The target is a bacterial GxxExxY protein: MTENELSNKVIGVAIELHRVLGPGLLESAYENALAYELREIGLNVMQQVPMPFIYKEVKLDVGYRIDLLIEDKILIEVKSVEALAPVHFAQVLTYLNLSDLKLGLLLNFNTKLLKDGIHRVINNL

The starting binder is a nanobody: QLQLVESGGGLVQAGGSMRLSCAASRNDGIISIGWHRQAPGKQRELVAKILGELLYYADSVKGRFTISRDNTKNTVYLQMNSLKVEDTAVYYCAAFLLEENIEYWGQGTQVTVSS

Here is the predicted structure of the unmutated complex.
């Protein structure tokens, strides 16, 4: 399954999940529900994946975690905020670089329609 | 607490049809609801699911099974057409609620497809 095919499947599930749940929940609620629904349809889902920070060839665990990693191909960052800021996109790009992944989804569930909270972040590895 | 009660199972000849029903004791808080099945000696598998407006079907049942909901009866249906012997299983209604990530399951209904 290509990154594009996989992301379309993930986005479809996320849109319907948001339709049922609505805005205003904690990020962990959306993350856990999304993980459950994606696993139910047969996708491999890892949650809270540690991202080592490399400083002078030393791997440090500084608390960086990918919210969801789907099929070892797409990372997802879940937000529930009034507005996304540039730092949110920068964090996703950082995770893509550290994990050697090409595509990330930044999903802000605190929106009236989830389509307005979906952002693709592309790493030209 | 959510209660799920399945009905409609039984014996049917191959090529026949059957409709399963799942009555839910409440509708509020249900994220998704659907049907799983387990044949003897096999793992439980998802058959069909409703999540919002998304309808999901396992590849093995696409085109033969239809999941639907009756809003007036708090009931989810599985219409099973063109039944095959390999559809023989215990069919479970299952619902996912966000309350502490809890899945609720019915007790199951036996479907037996004879050749």
């Amino acid at each position: 399954m290509t990154e594009n095919e996989l992301s379309n499947k993930v986005i479809g599930v996320a849109i319907e999940l948001h339709r049922v749940l609505g805005p205003g929940l904690l990020e962990s609620a959306y993350e856990n529900a999304l993980a459950y629904e994606l696993r139910e349809i047969g996708l491999n889902v890892m949650q809270q994946v540690p991202m080592p920070f490399i400083y002078k060839e030393v791997k440090l665990d500084v608390g960086y975690r990918i919210d969801l990693l789907i099929e070892d191909k797409i990372l997802i960052e879940v937000k529930s905020v009034e507005a996304l800021a540039p730092v949110h996109f920068a964090q996703v790009l950082t995770y893509l670089n550290l994990s050697d992944l090409k595509l990330g989804l930044l999903l802000n569930f605190n929106t009236k329609l989830l389509k307005d909270g979906i952002h693709r972040v592309i790493n030209n590895l | 607490q959510l209660q799920l009660v399945e009905s409609g199972g039984g014996l049917v000849q191959a090529g026949g049809s059957m409709r399963l029903s799942c009555a839910a004791s409440r509708n509020d808080g249900i994220i998704s609801i659907g049907w799983h099945r387990q044949a003897p000696g096999k793992q439980r598998e998802l058959v069909a699911k409703i999540l919002g407006e998304l309808l999901y079907y396992a590849d093995s049942v696409k085109g033969r099974f239809t999941i639907s909901r009756d809003n007036t009866k708090n009931t989810v249906y599985l219409q099973m057409n063109s039944l095959k012997v390999e559809d023989t299983a215990v069919y479970y209604c299952a619902a996912f609620l966000l309350e502490e990530n809890i899945e609720y399951w019915g007790q199951g209904t036996q479907v037996t497809v004879s050749s």

All structures and binding effects described here are computed predictions, not measurements. Residues are numbered sequentially along each chain, not by an antibody scheme.

The site is mostly helical. It combines hydrophobic target residues (V13, L17, V20, L21, A33, Y36, I41) with three glutamates (E16, E37, E40) and an arginine (R19). The nanobody meets it with all three CDR loops and part of its framework.

The first candidate makes two CDR2 substitutions, L51K and E53Q. L51 rests against target E16 and E37, while E53 makes a backbone hydrogen bond with E16 and leans on target R19. When the pair is modeled, the complex is strongly destabilized. No reliable binding pose emerges. Lysine looks attractive beside glutamates, but leucine's nonpolar contact may be worth more.

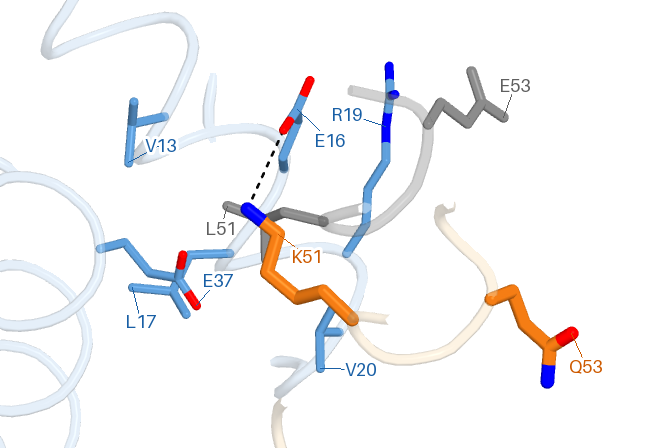
L51K and E53Q near target E16, R19 and E37, with old side chains gray, new ones orange and target residues blue. Here and below, any dashes link polar atoms that lie close in one sampled model; the discussion ignores those that don't recur across predictions.

Next come L97V and N101L in CDR3. L97 has no lasting contact with the target, and N101 only grazes target N32. The binder bearing both is predicted to stick better than the starting design. V97 stays out of contact, while L101 brushes target A29, N32 and A33. Leucine plausibly suits those alanines better than a polar amide does, though valine could contribute indirectly. Both substitutions are carried forward.

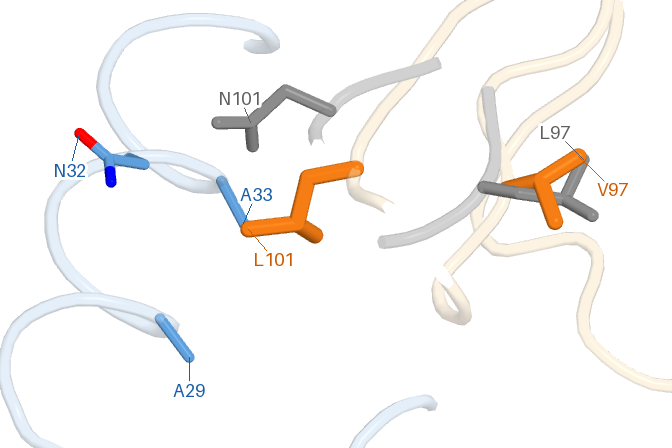
N101L and L97V, with target A29, N32 and A33.

G52W and L54K replace a CDR2 glycine that skims target E16 and V20 and a leucine lying against target V13 and E16. Relative to the best design so far, they make a much poorer predicted binder. Its placement is uncertain. Tryptophan may be too bulky here, and lysine may be a poor partner for the target's valine.

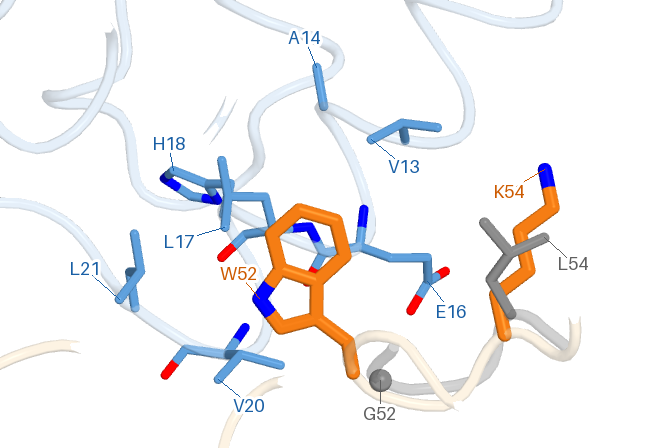
G52W and L54K laid onto the earlier pose, near target V13, E16 and V20.

Another candidate combines L51R, G52I and L98F. Both L51 and G52 border target E16, and L98 in CDR3 contacts target L21. With these in place, predicted binding falls sharply, and the model cannot settle on a complex. All three side chains grow, so crowding is one possible cause.

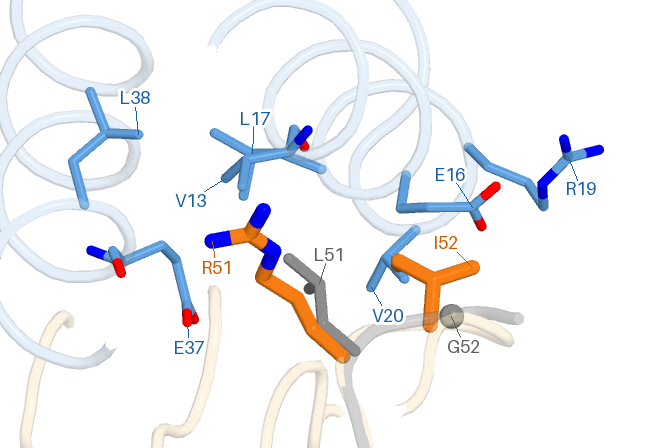
L51R and G52I laid onto the earlier pose, near target E16, V20 and E37.

F96I and L101I alter CDR3, where F96 presses against target A33 and Y36 and L101 lightly touches the patch around A33. For this variant, computed affinity drops far below that of the best design so far. No dependable contacts can be read. Both positions remain hydrophobic, which suggests that shape matters: a branched isoleucine cannot reproduce a flat aromatic ring.

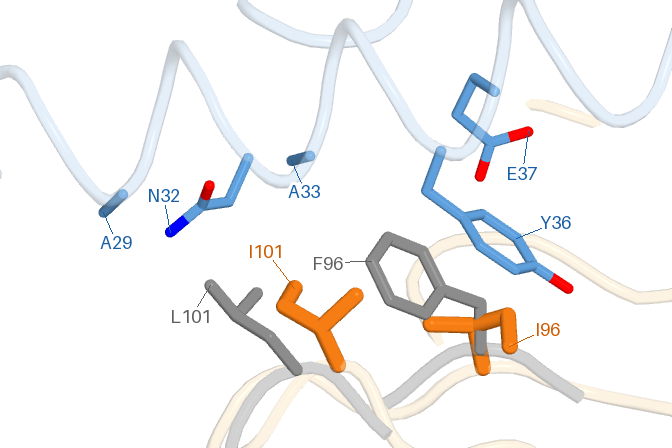
F96I and L101I beside target A29, A33 and Y36.

L51V, E53H and L54H change three CDR2 residues that all contact target E16 and between them reach target V13, R19 and E37. This binder is expected to engage the target far less tightly than the best design so far. It has no well-defined pose. Trading two leucines for a shorter valine and a more polar histidine probably erodes the loop's hydrophobic face.

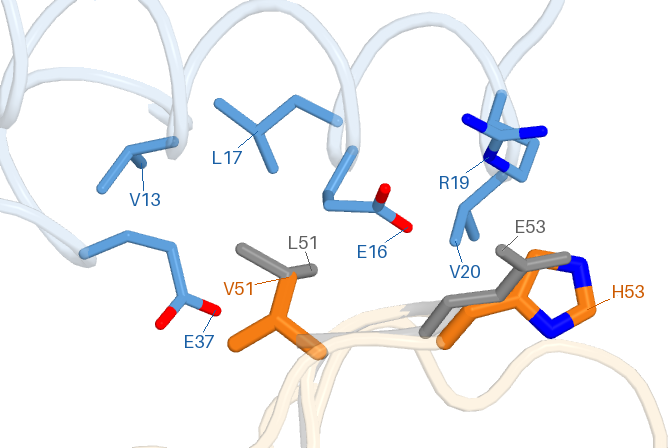
E53H and L51V beside target E16, R19 and E37.

The next candidate carries I31M, K49R and E53H. I31 in CDR1 contacts target L21, K49 in CDR2 forms salt bridges with target E37 and E40, and E53 lies against target R19. When these are modeled, the complex is severely destabilized and its geometry becomes uncertain. Arginine preserves the charge at 49 but may not fit as lysine does, although either accompanying change could also be responsible.

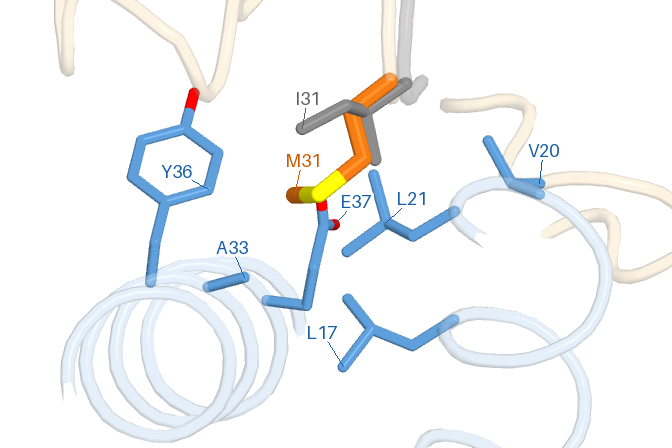
I31M near target L17, V20 and L21.

I30V, G52K and E103D place one substitution in each loop. I30 and G52 graze target V20, while E103 hydrogen-bonds to target Y36 and sits near the like charge of target E40. The binder bearing them is predicted to stick much worse than the best design so far. With no trustworthy pose, the cause is unclear, though position 52 may lack room for lysine.

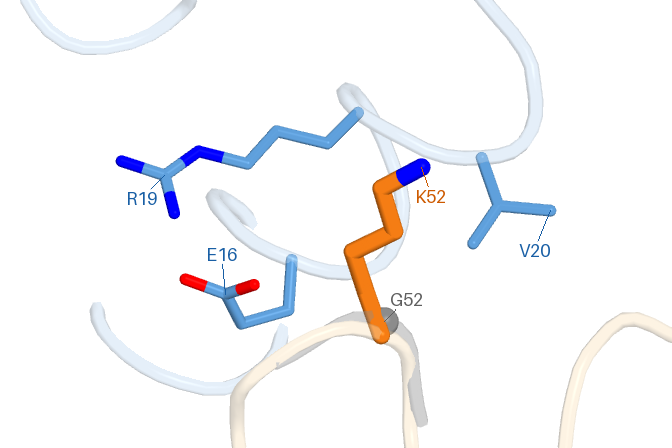
G52K beside target E16, R19 and V20.

G52P and F96L replace the glycine near target E16 and the ring against target A33 and Y36. Relative to the best design so far, the pair makes a far weaker binder in the model. No convincing complex forms. Proline may restrict the CDR2 backbone, or leucine may cover too little of the surface that phenylalanine occupied.

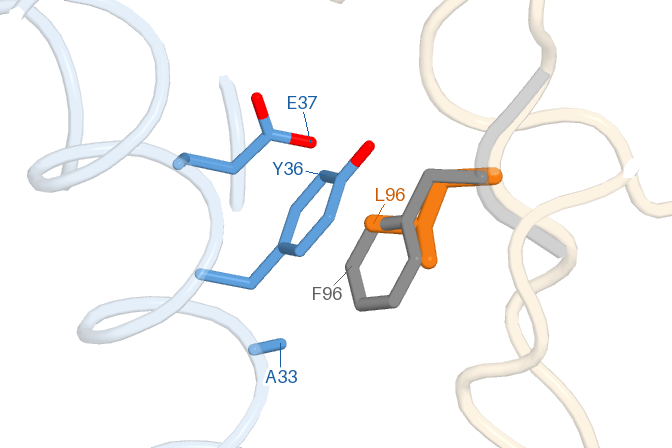
F96L laid onto the earlier pose, beside target A33, Y36 and E37.

I31T, L51D and L54I alter the residues resting on target L21, E37 and V13, respectively. With these in place, predicted binding falls steeply, leaving no reliable pose. Aspartate at 51 would put a negative charge near target E16 and E37, a likely source of repulsion, and threonine would offer target L21 less nonpolar surface.

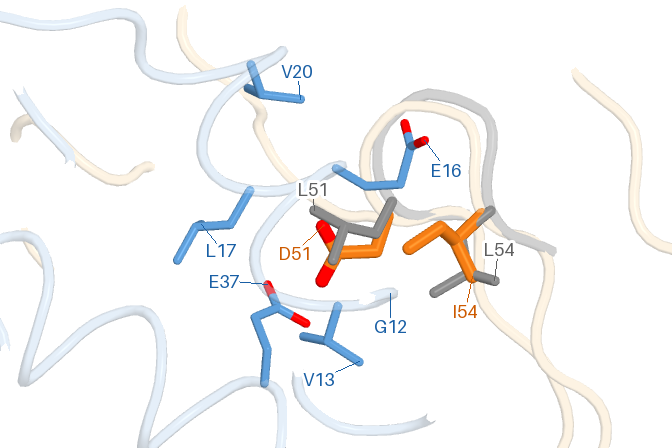
L51D and L54I laid onto the earlier pose, near target V13, E16 and E37.

G52A and I102R change the glycine skimming target E16 and V20 and a CDR3 residue with no persistent target contact. For this variant, predicted affinity stays about level with the best design so far. A52 now nestles against target E16 and R19, while R102 finds no steady partner. A methyl group apparently fits at 52, but added contact need not mean a gain. Neither substitution is kept.

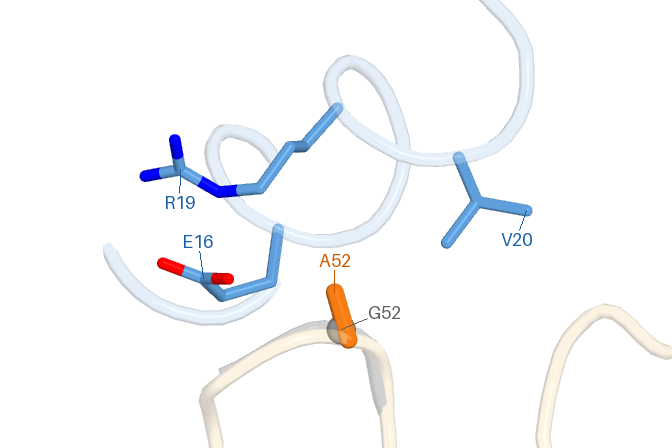
G52A beside target E16, R19 and V20.

E53D, E100G and E103R replace three binder glutamates. E53 contacts target E16 and R19, E100 has no regular partner, and E103 touches target Y36 close to target E40. The binder bearing all three is predicted to engage the target more tightly than the best design so far.

D53 keeps the backbone hydrogen bond with target E16, despite their like charges, and gains a salt bridge with target R19. R103 gives up the hydrogen bond to target Y36 but still lies against it, and now forms a salt bridge with target E40. G100 stays out of contact. Elsewhere, framework L46 comes against target E40, and K49 adds a hydrogen bond to the backbone of target E37. Better charge matching is the likely explanation, though no single change can take the credit. All three are carried forward.

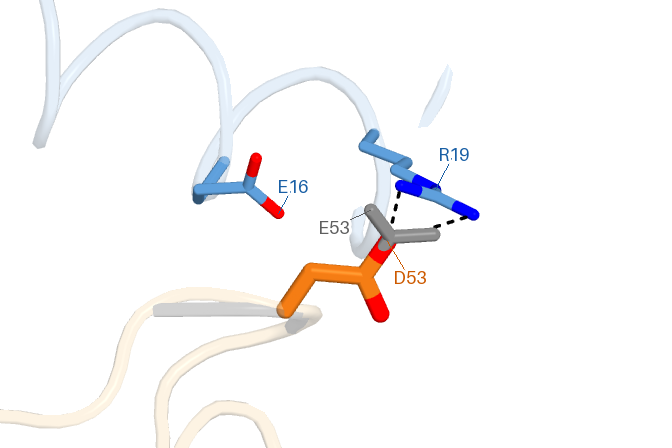
E53D beside target E16 and R19.

K49V, L51A and F96R replace the lysine bridging target E37 and E40, the leucine on target E16, L17 and E37, and the ring on target A33 and Y36. When they are modeled, the complex is greatly destabilized and has no clear arrangement. Removing salt bridges and hydrophobic packing together probably leaves too little to hold it.

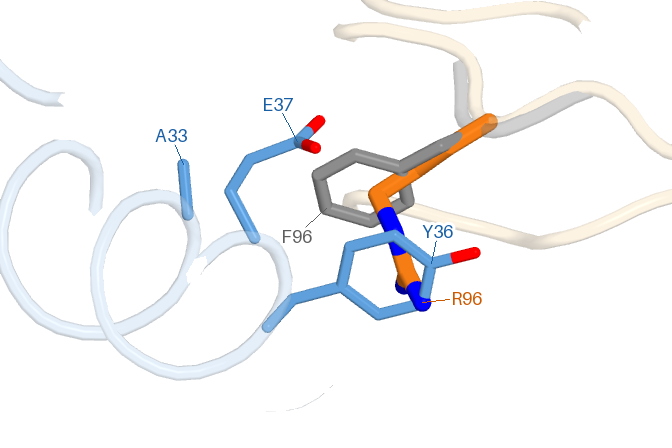
F96R laid onto the earlier pose, near target A33, Y36 and E37.

S32H and D53R change a CDR1 serine that hydrogen-bonds to target E37 and the aspartate paired with target R19. This binder is predicted to stick far worse than the best design so far. H32 contacts target Y36 and hydrogen-bonds to target E37 and E40, but R53 now sets a positive charge beside R19. The binder's K49 also loses its backbone bond to E37 and its packing against E40, and L46 loses contact with target I41. Repulsion at 53, disturbance by the larger histidine, or both may outweigh the new bonding.

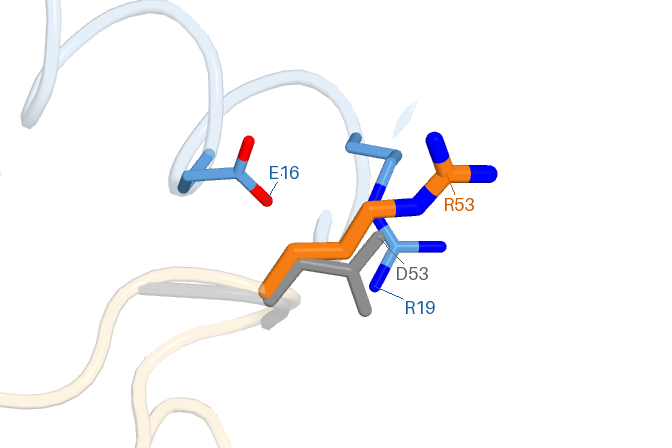
D53R beside target E16 and R19.

Next are I30L, Y56M and R103W. I30 grazes target V20, Y56 in CDR2 rests on target I41 and hydrogen-bonds to its backbone, and R103 contacts target Y36 and E40. With these in place, computed binding falls heavily, and no pose is dependable. Methionine lacks tyrosine's hydroxyl and tryptophan cannot form a salt bridge, so lost polar contacts are a reasonable suspect.

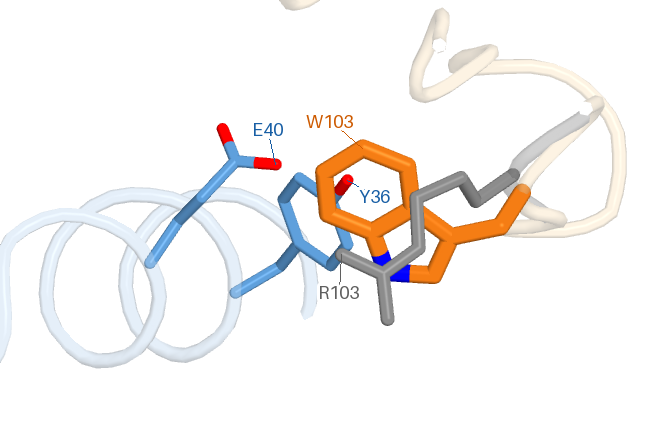
R103W laid onto the earlier pose, beside target Y36 and E40.

S32D and F96M replace the serine bonded to target E37 and the phenylalanine covering target A33 and Y36. For this variant, expected affinity falls far below that of the best design so far. D32 sits close to the negative charges of target E37 and E40, and M96 holds Y36 but not A33. The binder's L101 settles onto A33, while L46 loses target I41 and K49 loses its backbone bond to E37. Charge repulsion and the missing ring may both contribute.

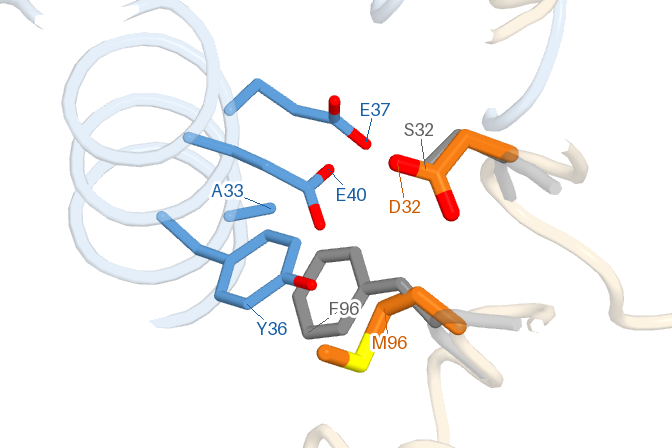
S32D and F96M near target A33, Y36, E37 and E40.

V97L and I102Q change two CDR3 residues that make no steady target contact. Relative to the best design so far, they give a roughly equivalent predicted binder, and neither is kept. The new side chains also stay off the target. Restoring leucine at 97 at no apparent cost hints that N101L drove the earlier gain, although this is not an isolated test.

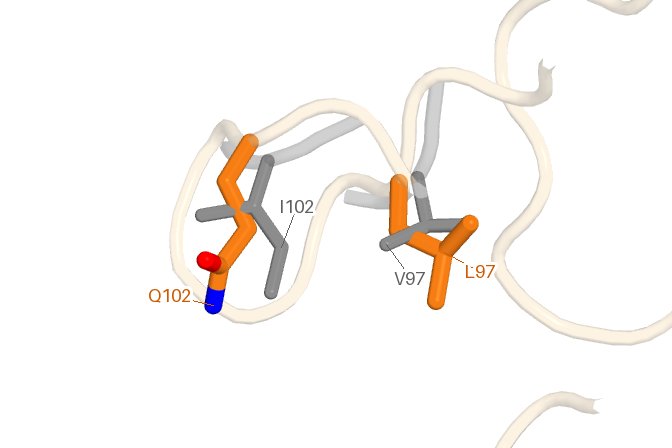
V97L and I102Q, with no target residue close enough to be drawn.

The best design overall carries E53D, L97V, E100G, N101L and E103R. It is predicted to bind far better than the starting design, with a confidently modeled interface.

Its sequence is: QLQLVESGGGLVQAGGSMRLSCAASRNDGIISIGWHRQAPGKQRELVAKILGDLLYYADSVKGRFTISRDNTKNTVYLQMNSLKVEDTAVYYCAAFVLEGLIRYWGQGTQVTVSS

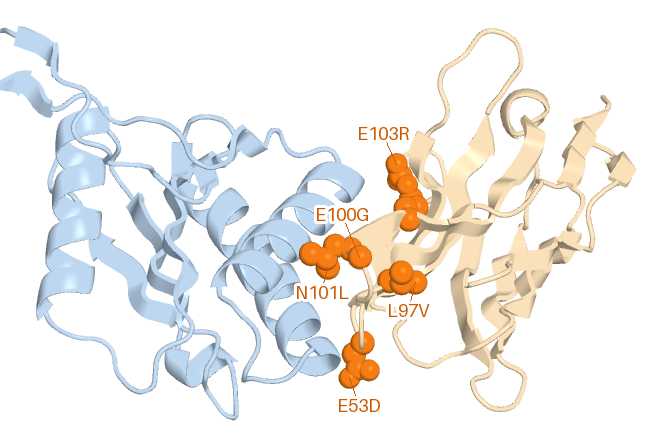
The whole final complex, with the target pale blue, the binder pale orange and side chains that differ from the start as orange spheres.

The predictions favor a binder that matches this target's charges locally. That means positive K49 and R103 facing the target's E37 and E40 patch, small neutral S32 bonding to E37, and acidic D53 facing target R19. Around these, they favor well-fitted hydrophobic side chains: I31 and L98 on target L21, L51 and L54 along target V13, E16 and L17, Y56 on target I41, and aromatic F96 on target A33 and Y36. Leucine also appears to suit 101, at the edge of the interface.

Binder positions 97 and 102 tolerate the changes tried, and 52 accepts glycine or alanine. The predictions disfavor candidates that put anything larger at 52, put histidine or aspartate at 32, remove the acid at 53, or replace I31, K49, L51, L54 or F96, even conservatively. Because those substitutions all come in combinations, the cost of each one alone remains uncertain.